# Reading a minibinder interface, side chain by side chain

Let's begin with the surface our binder covers. It is a mostly helical patch on an isochorismatase-like domain-containing protein from Alphaproteobacteria, where leucine, methionine and phenylalanine lie among charged and polar side chains.

Here is the target: MLIDANTSSLLVVDIQTKLNPVMFDPLRAPQGAAKLLLGADMMGVPALVTEQYSKGVGPTVDDLQDFMPSGSPLEKNSFSCLADEAFKTRFLDLGKRQAVICGIEAHICVLQTSLDLLAHGIHVFVVADATASRTVENHSAGIERIRHAGGQVVTVEMVLFEWLRHSNAPAFKDISRMIK

And here is the starting binder, 70 residues long: KRARVFVEDGELEARIFDDEGRELPIKEFLFVRRAGNGHTYAVYLDEDGLILKFRLTDEESLRTVEEFWR

A model of the two together, with the target as the first chain:
Amino acid sequence: MLIDANTSSLLVVDIQTKLNPVMFDPLRAPQGAAKLLLGADMMGVPALVTEQYSKGVGPTVDDLQDFMPSGSPLEKNSFSCLADEAFKTRFLDLGKRQAVICGIEAHICVLQTSLDLLAHGIHVFVVADATASRTVENHSAGIERIRHAGGQVVTVEMVLFEWLRHSNAPAFKDISRMIK
Amino acid sequence: KRARVFVEDGELEARIFDDEGRELPIKEFLFVRRAGNGHTYAVYLDEDGLILKFRLTDEESLRTVEEFWR
Repeated sequence: MLIDANTSSLLVVDIQTKLNPVMFDPLRAPQGAAKLLLGADMMGVPALVTEQYSKGVGPTVDDLQDFMPSGSPLEKNSFSCLADEAFKTRFLDLGKRQAVICGIEAHICVLQTSLDLLAHGIHVFVVADATASRTVENHSAGIERIRHAGGQVVTVEMVLFEWLRHSNAPAFKDISRMIK
Repeated sequence: KRARVFVEDGELEARIFDDEGRELPIKEFLFVRRAGNGHTYAVYLDEDGLILKFRLTDEESLRTVEEFWR
């Protein structure tokens, strides 16, 4: 199915100052998440940003602070975002049937959140080029396991254009300039 | 930091300045956008190619943007 701006939410998972620098490519998650957060704001898609144990792992990277949605970040100690009751309440109150997911690590918090969302009947779209792990092998295995479980593997550009649907959408010109 | 937005060659442009008024380098200005919260932002690429945004509060820049969008 296509991603729909009216029925989707964006989840940005744990892109934090002490986690992100050790990813196999530390630019993927921050740059992808910035584009997705800006696109979500343009298209009226609600977004939630999480942090895992920020006292020890640090806050969301500075690159994303200007894109932080209202009421975020949401602190958790669980790997799955849905295993945290405050997050689960906020997410379910959005009432969205589609979840677009990015962040780190693809094979831990992103994977466990994706599988929990699928189990709750949510359509999951994992953004492969806006996720990372410490190794390429863990990233690939995490993405494949989500896909095998019924999640859909997408890219940042796919998400942005599926939200837009038309080249005459008001945000088309600005979104196109973000991705060139 | 602060941003100034102006019209150059029929297009909006922005330049970023430090607190001392010196221009800071950017790779590329992308656009100005009014967000759903009513705030207006200049969106640009820094020298490393990362997308950043800066909330416009300068009255001259805001007037320029409003007139350009008409």

Every structure and every change in binding we discuss is computed by a model, with nothing measured.

The binder meets this surface with strands 3, 4 and 5. We compare each variant with the best design so far, which I call the reference, and edits carry forward only when they improve on it.

## Strand 5 and the loop after strand 3

We start with K53A, a predicted neutral change. On strand 5, binder K53 lies against target D66 and F67 and hydrogen-bonds to the D66 backbone. Alanine keeps only the F67 contact. Meanwhile, binder Y41 reaches target D66, and binder E28 and F29 engage target R177, which may compensate. The lysine stays.

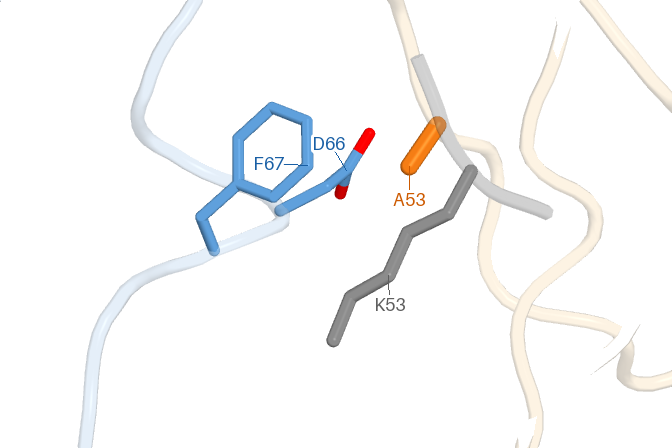
K53A beside target D66 and F67, with the old side chain in gray, the new one in orange and target residues in blue. Here and below, any dashes link polar atoms that lie close in one sampled model; a bond that most other predictions lack is treated as absent in the text.

With G36S, the binder likely ranks above the reference. The loop glycine only grazes target D41, whereas serine hydrogen-bonds to it through backbone and side chain. A small hydroxyl is a natural partner for a carboxylate and probably helps fasten the loop. We carry G36S forward.

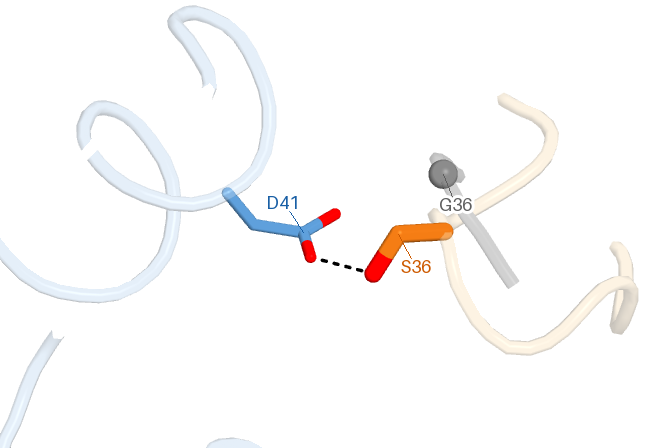
G36S next to target D41.

For K53A on this new reference, the model expects binding to hold. Again alanine gives up target D66, and binder Y41 steps in. Binder R33 also trades its salt bridge with target D174 for one with target D41. The lysine's hydrogen bond looks dispensable, but the reference stands.

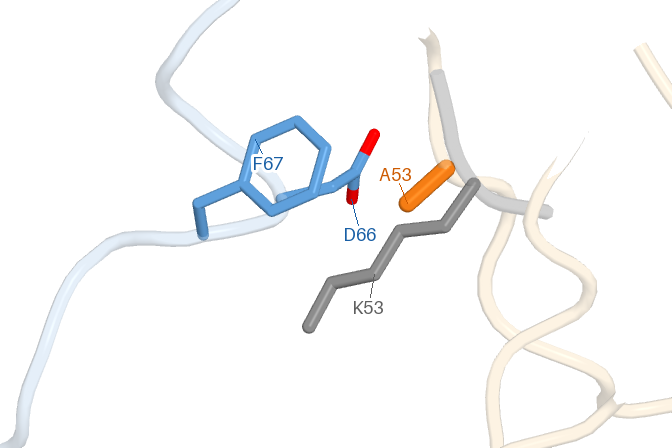
K53A with target D66 and F67.

I51L is predicted to leave binding as it is. On strand 5, isoleucine rests on target K35 and M178. Leucine keeps these and adds target A34 and F67, while binder L50 lets go of target Q31. The two hydrophobic shapes seem about equally suitable, and we keep isoleucine.

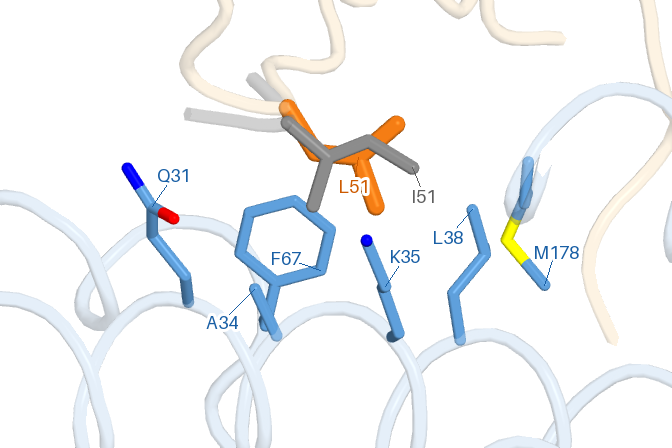
I51L among target Q31, A34, K35, L38, F67 and M178.

## The face of the sheet and its loops

With F31D in place, the binder is expected to bind far worse. On strand 3, phenylalanine sits against target M42, D174, R177 and M178. Aspartate merely brushes target L38, the binder shifts, and binder R33 and S36 lose contacts too. The likely cost is replacing a broad nonpolar ring with a small charge beside methionines and an acid. F31 stays.

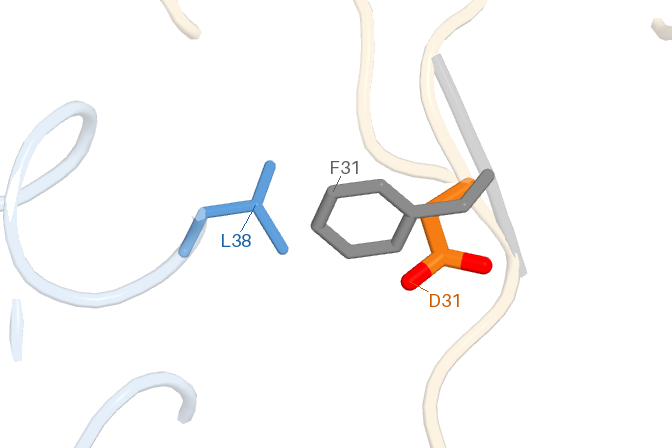
F31D near target L38, with the old binder laid onto the new pose.

The variant combining A35K, S36A and I51Q shows a large loss in predicted affinity. In the reference, binder A35 skims target D41, binder S36 hydrogen-bonds to it, and binder I51 leans on target K35 and M178. The model cannot place this variant reliably, so we have no new contacts to read. Added bulk and charge, a missing hydroxyl or a polar group at a hydrophobic site could each hurt. We cannot separate them, and none is kept.

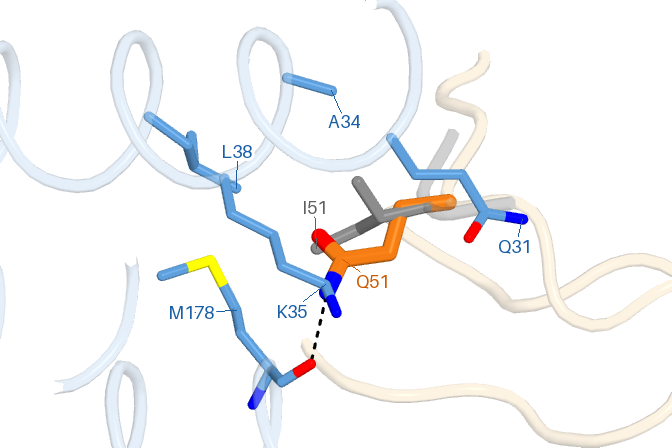
I51Q with target Q31, A34, K35, L38 and M178.

Next is V43Y, a predicted improvement. On strand 4, valine and tyrosine both touch target L38, and now binder I51 meets that leucine as well. Plausibly, the larger ring fills the space against the helix more snugly. V43Y joins the reference.

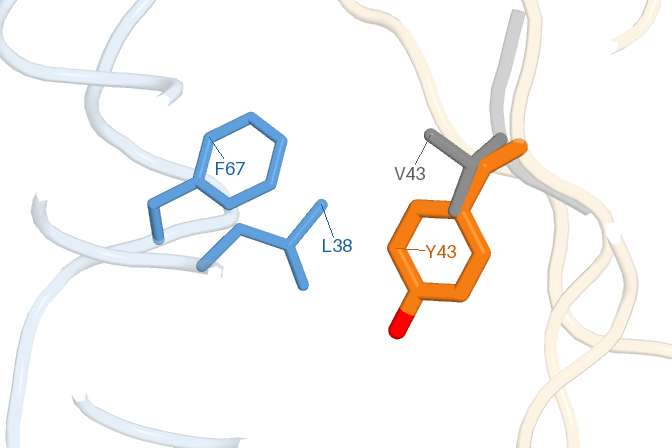
V43Y beside target L38 and F67.

With D48N, the binder likely ranks alongside the reference. This loop residue hydrogen-bonds to target Q31 before and after the edit. The bond involves backbone, which may be why removing the side-chain charge matters little. We retain aspartate.

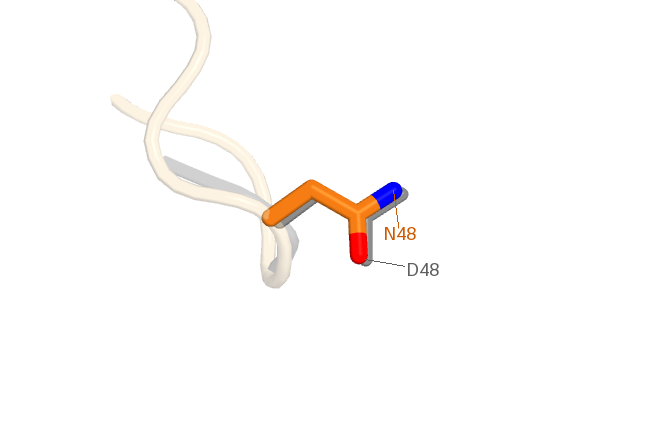
D48N, with no target residue close enough to be drawn.

For S36P, the model expects binding to fall. Serine's hydrogen bonds to target D41 vanish, proline finds no lasting partner, and binder K53 slips off target F67. Proline has neither a hydroxyl nor a backbone NH to donate, which probably explains the loss. Serine stays.

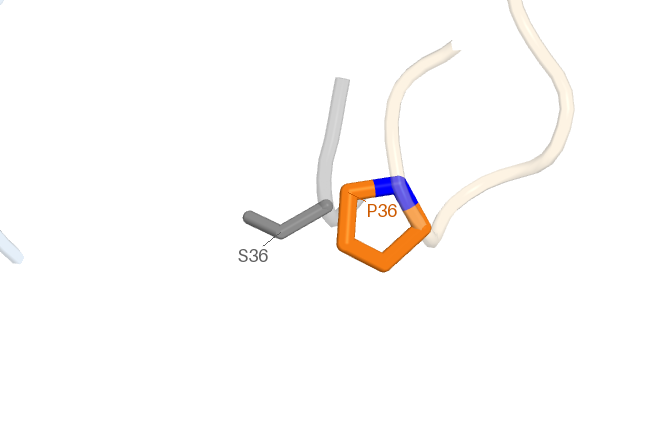
S36P, with the old binder laid onto the new pose and no target residue near enough to draw.

## Along strand 3

L30V is predicted to weaken binding greatly. Yet valine, like leucine, lies against target R177 and keeps the backbone hydrogen bond to it. Elsewhere, binder F31 leaves target M178, and binder S36 loses its backbone bond to target D41. In exchange, binder E11 forms a salt bridge with target K173, and binder Y43 reaches target F67. These contacts do not explain so large a drop. We keep leucine.

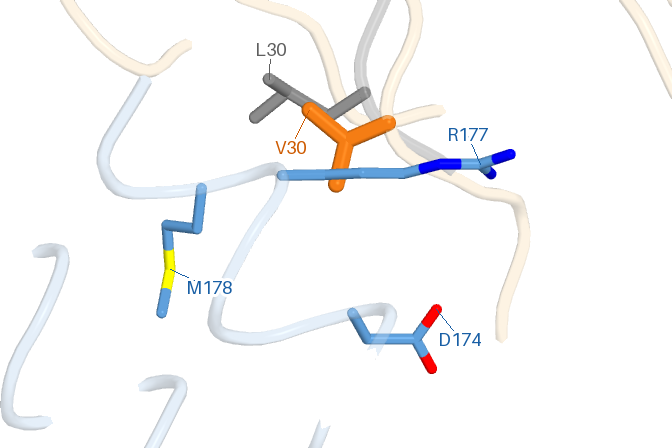
L30V alongside target D174, R177 and M178.

With R33L in place, modelled binding is far worse. Arginine stretches along target M42 and D174 and forms a salt bridge with that aspartate. With leucine, no dependable arrangement of the complex emerges. Perhaps this site needs a polar tip as well as a nonpolar body. The edit is dropped.

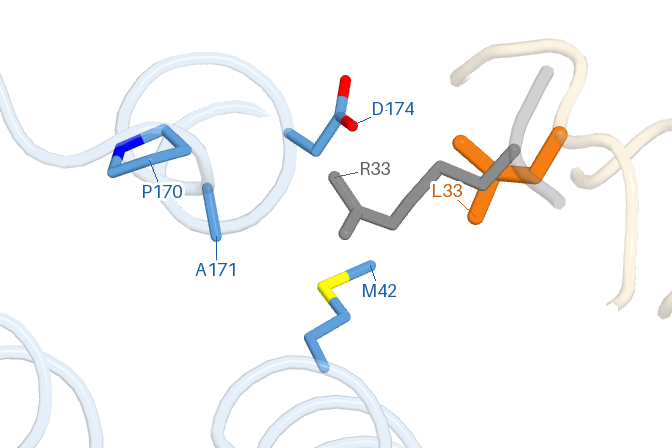
R33L with target M42, P170, A171 and D174.

Variant R33M also gives a large loss in computed affinity. Methionine is longer and more flexible than leucine, but it cannot replace arginine's pairing with target D174, and the binder's placement is again uncertain. Nonpolar reach alone seems insufficient, and the reference is unchanged.

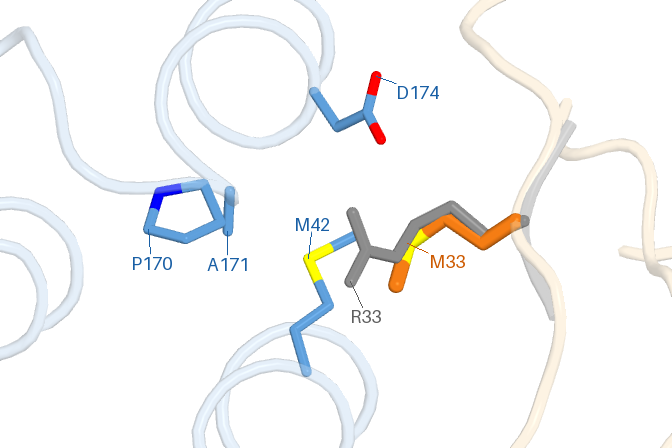
R33M laid onto the earlier design's pose, near target M42, P170, A171 and D174.

## Across strands 3 and 5

Now take E28G, L50R and I51L together: a predicted neutral change. Glycine gives up the salt bridge to target K180. Arginine leaves target Q31 but forms a salt bridge with target D63, and binder L51 exchanges target M178 for A34. Gains and losses may cancel, and none of these edits is kept. Notice that the shifts elsewhere match those seen with L30V, so they are unlikely to account for that variant's drop by themselves.

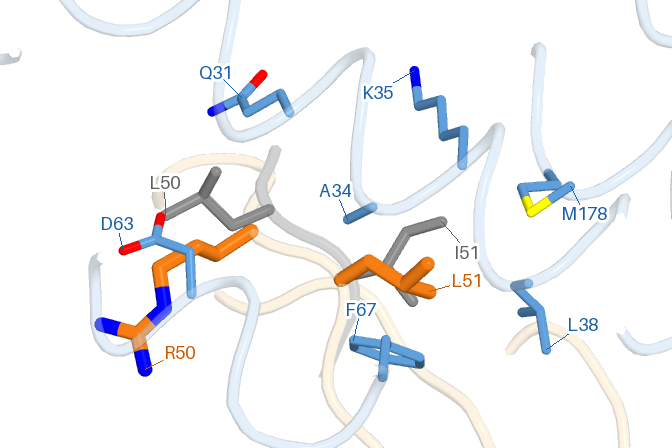
I51L and L50R among target Q31, A34, K35, L38, D63, F67 and M178.

With R33Y, I51L and K53V, the binder likely ranks above the reference. Tyrosine loses the salt bridge to target D174, but lies against target L38, D41 and M42 and hydrogen-bonds to D41. That fits our idea of a nonpolar body with a polar tip. Binder L51 trades target L38 for A34 and gains a backbone bond to target Q31, while binder V53 still touches target D66 and F67 without lysine's hydrogen bond.

Around them, binder L30, Y41 and Y43 pick up target M178, D66 and F67, respectively, while binder F31 releases target M178 and binder D48 loses its bond to target Q31. No single edit can take the credit, and all three carry forward.

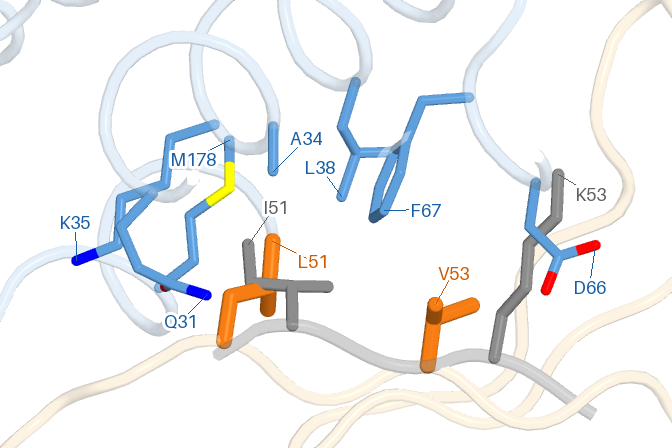
I51L and K53V among target Q31, A34, K35, L38, D66, F67 and M178.

For F54V, the model expects binding to rise. Neither side chain at this strand 5 position stays in touch with the target, and binder L51 even loses target F67. The contacts leave this gain unexplained, though an effect within the binder is possible. F54V enters the reference.

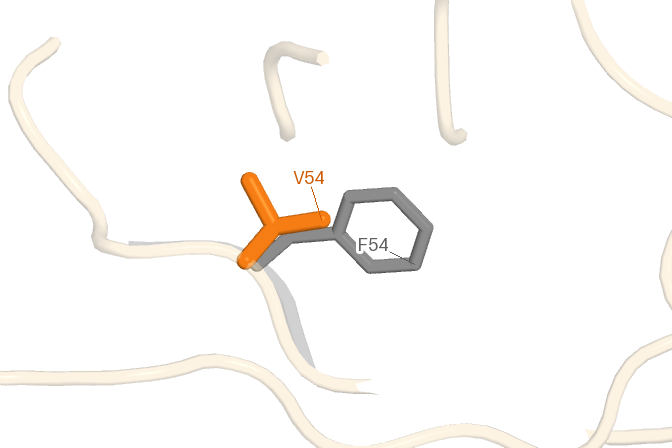
F54V, with no target residue close enough to be drawn.

L50V is predicted to weaken binding. Leucine spans target L27 and Q31, whereas valine reaches only Q31. Next door, binder L51 regains target F67 but loses its backbone bond to target Q31. Valine may simply be too short, since the longer arginine is tolerated here alongside other edits. Leucine stays.

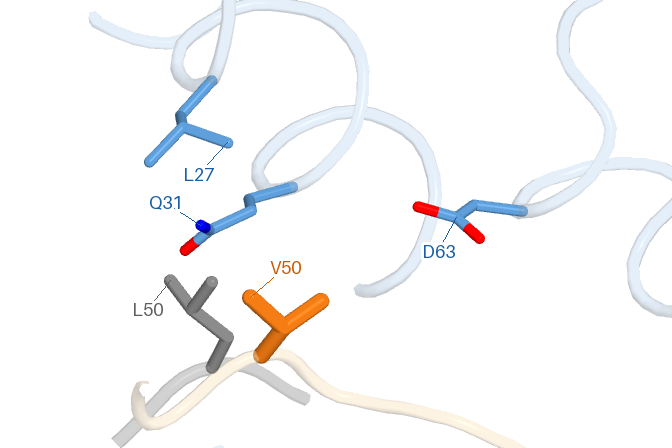
L50V beside target L27, Q31 and D63.

## The whole interface

The best design overall carries R33Y, G36S, V43Y, I51L, K53V and F54V. It ranks far above the start in predicted binding, and its interface is modelled with confidence.

Here is its sequence: KRARVFVEDGELEARIFDDEGRELPIKEFLFVYRASNGHTYAYYLDEDGLLLVVRLTDEESLRTVEEFWR

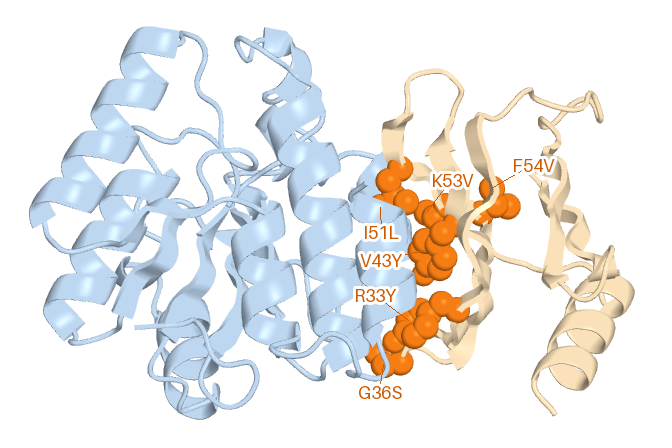
The final complex, with the target in pale blue, the binder in pale orange and side chains that differ from the start as orange spheres.

So what does this target want? The predictions favor a sheet that lays hydrophobic side chains against its helices: aromatic binder F31 and Y43 over the patch around target L38, M42 and F67, and binder L30 against target R177 and M178, backed by backbone hydrogen bonds to R177. On strand 5, they favor leucine's reach at binder position 50, accept leucine or isoleucine at 51, tolerate smaller residues at 53 and, for unclear reasons, prefer valine to phenylalanine at 54.

They also favor hydrogen-bond donors facing the target's acids. That means serine at binder position 36 for target D41, and a large side chain with a polar tip at binder position 33, either arginine for target D174 or, as in the best design, tyrosine for target D41. In the binder, they argue against aspartate at 31, leucine or methionine at 33, proline at 36, and shortening leucine to valine at 30 or 50.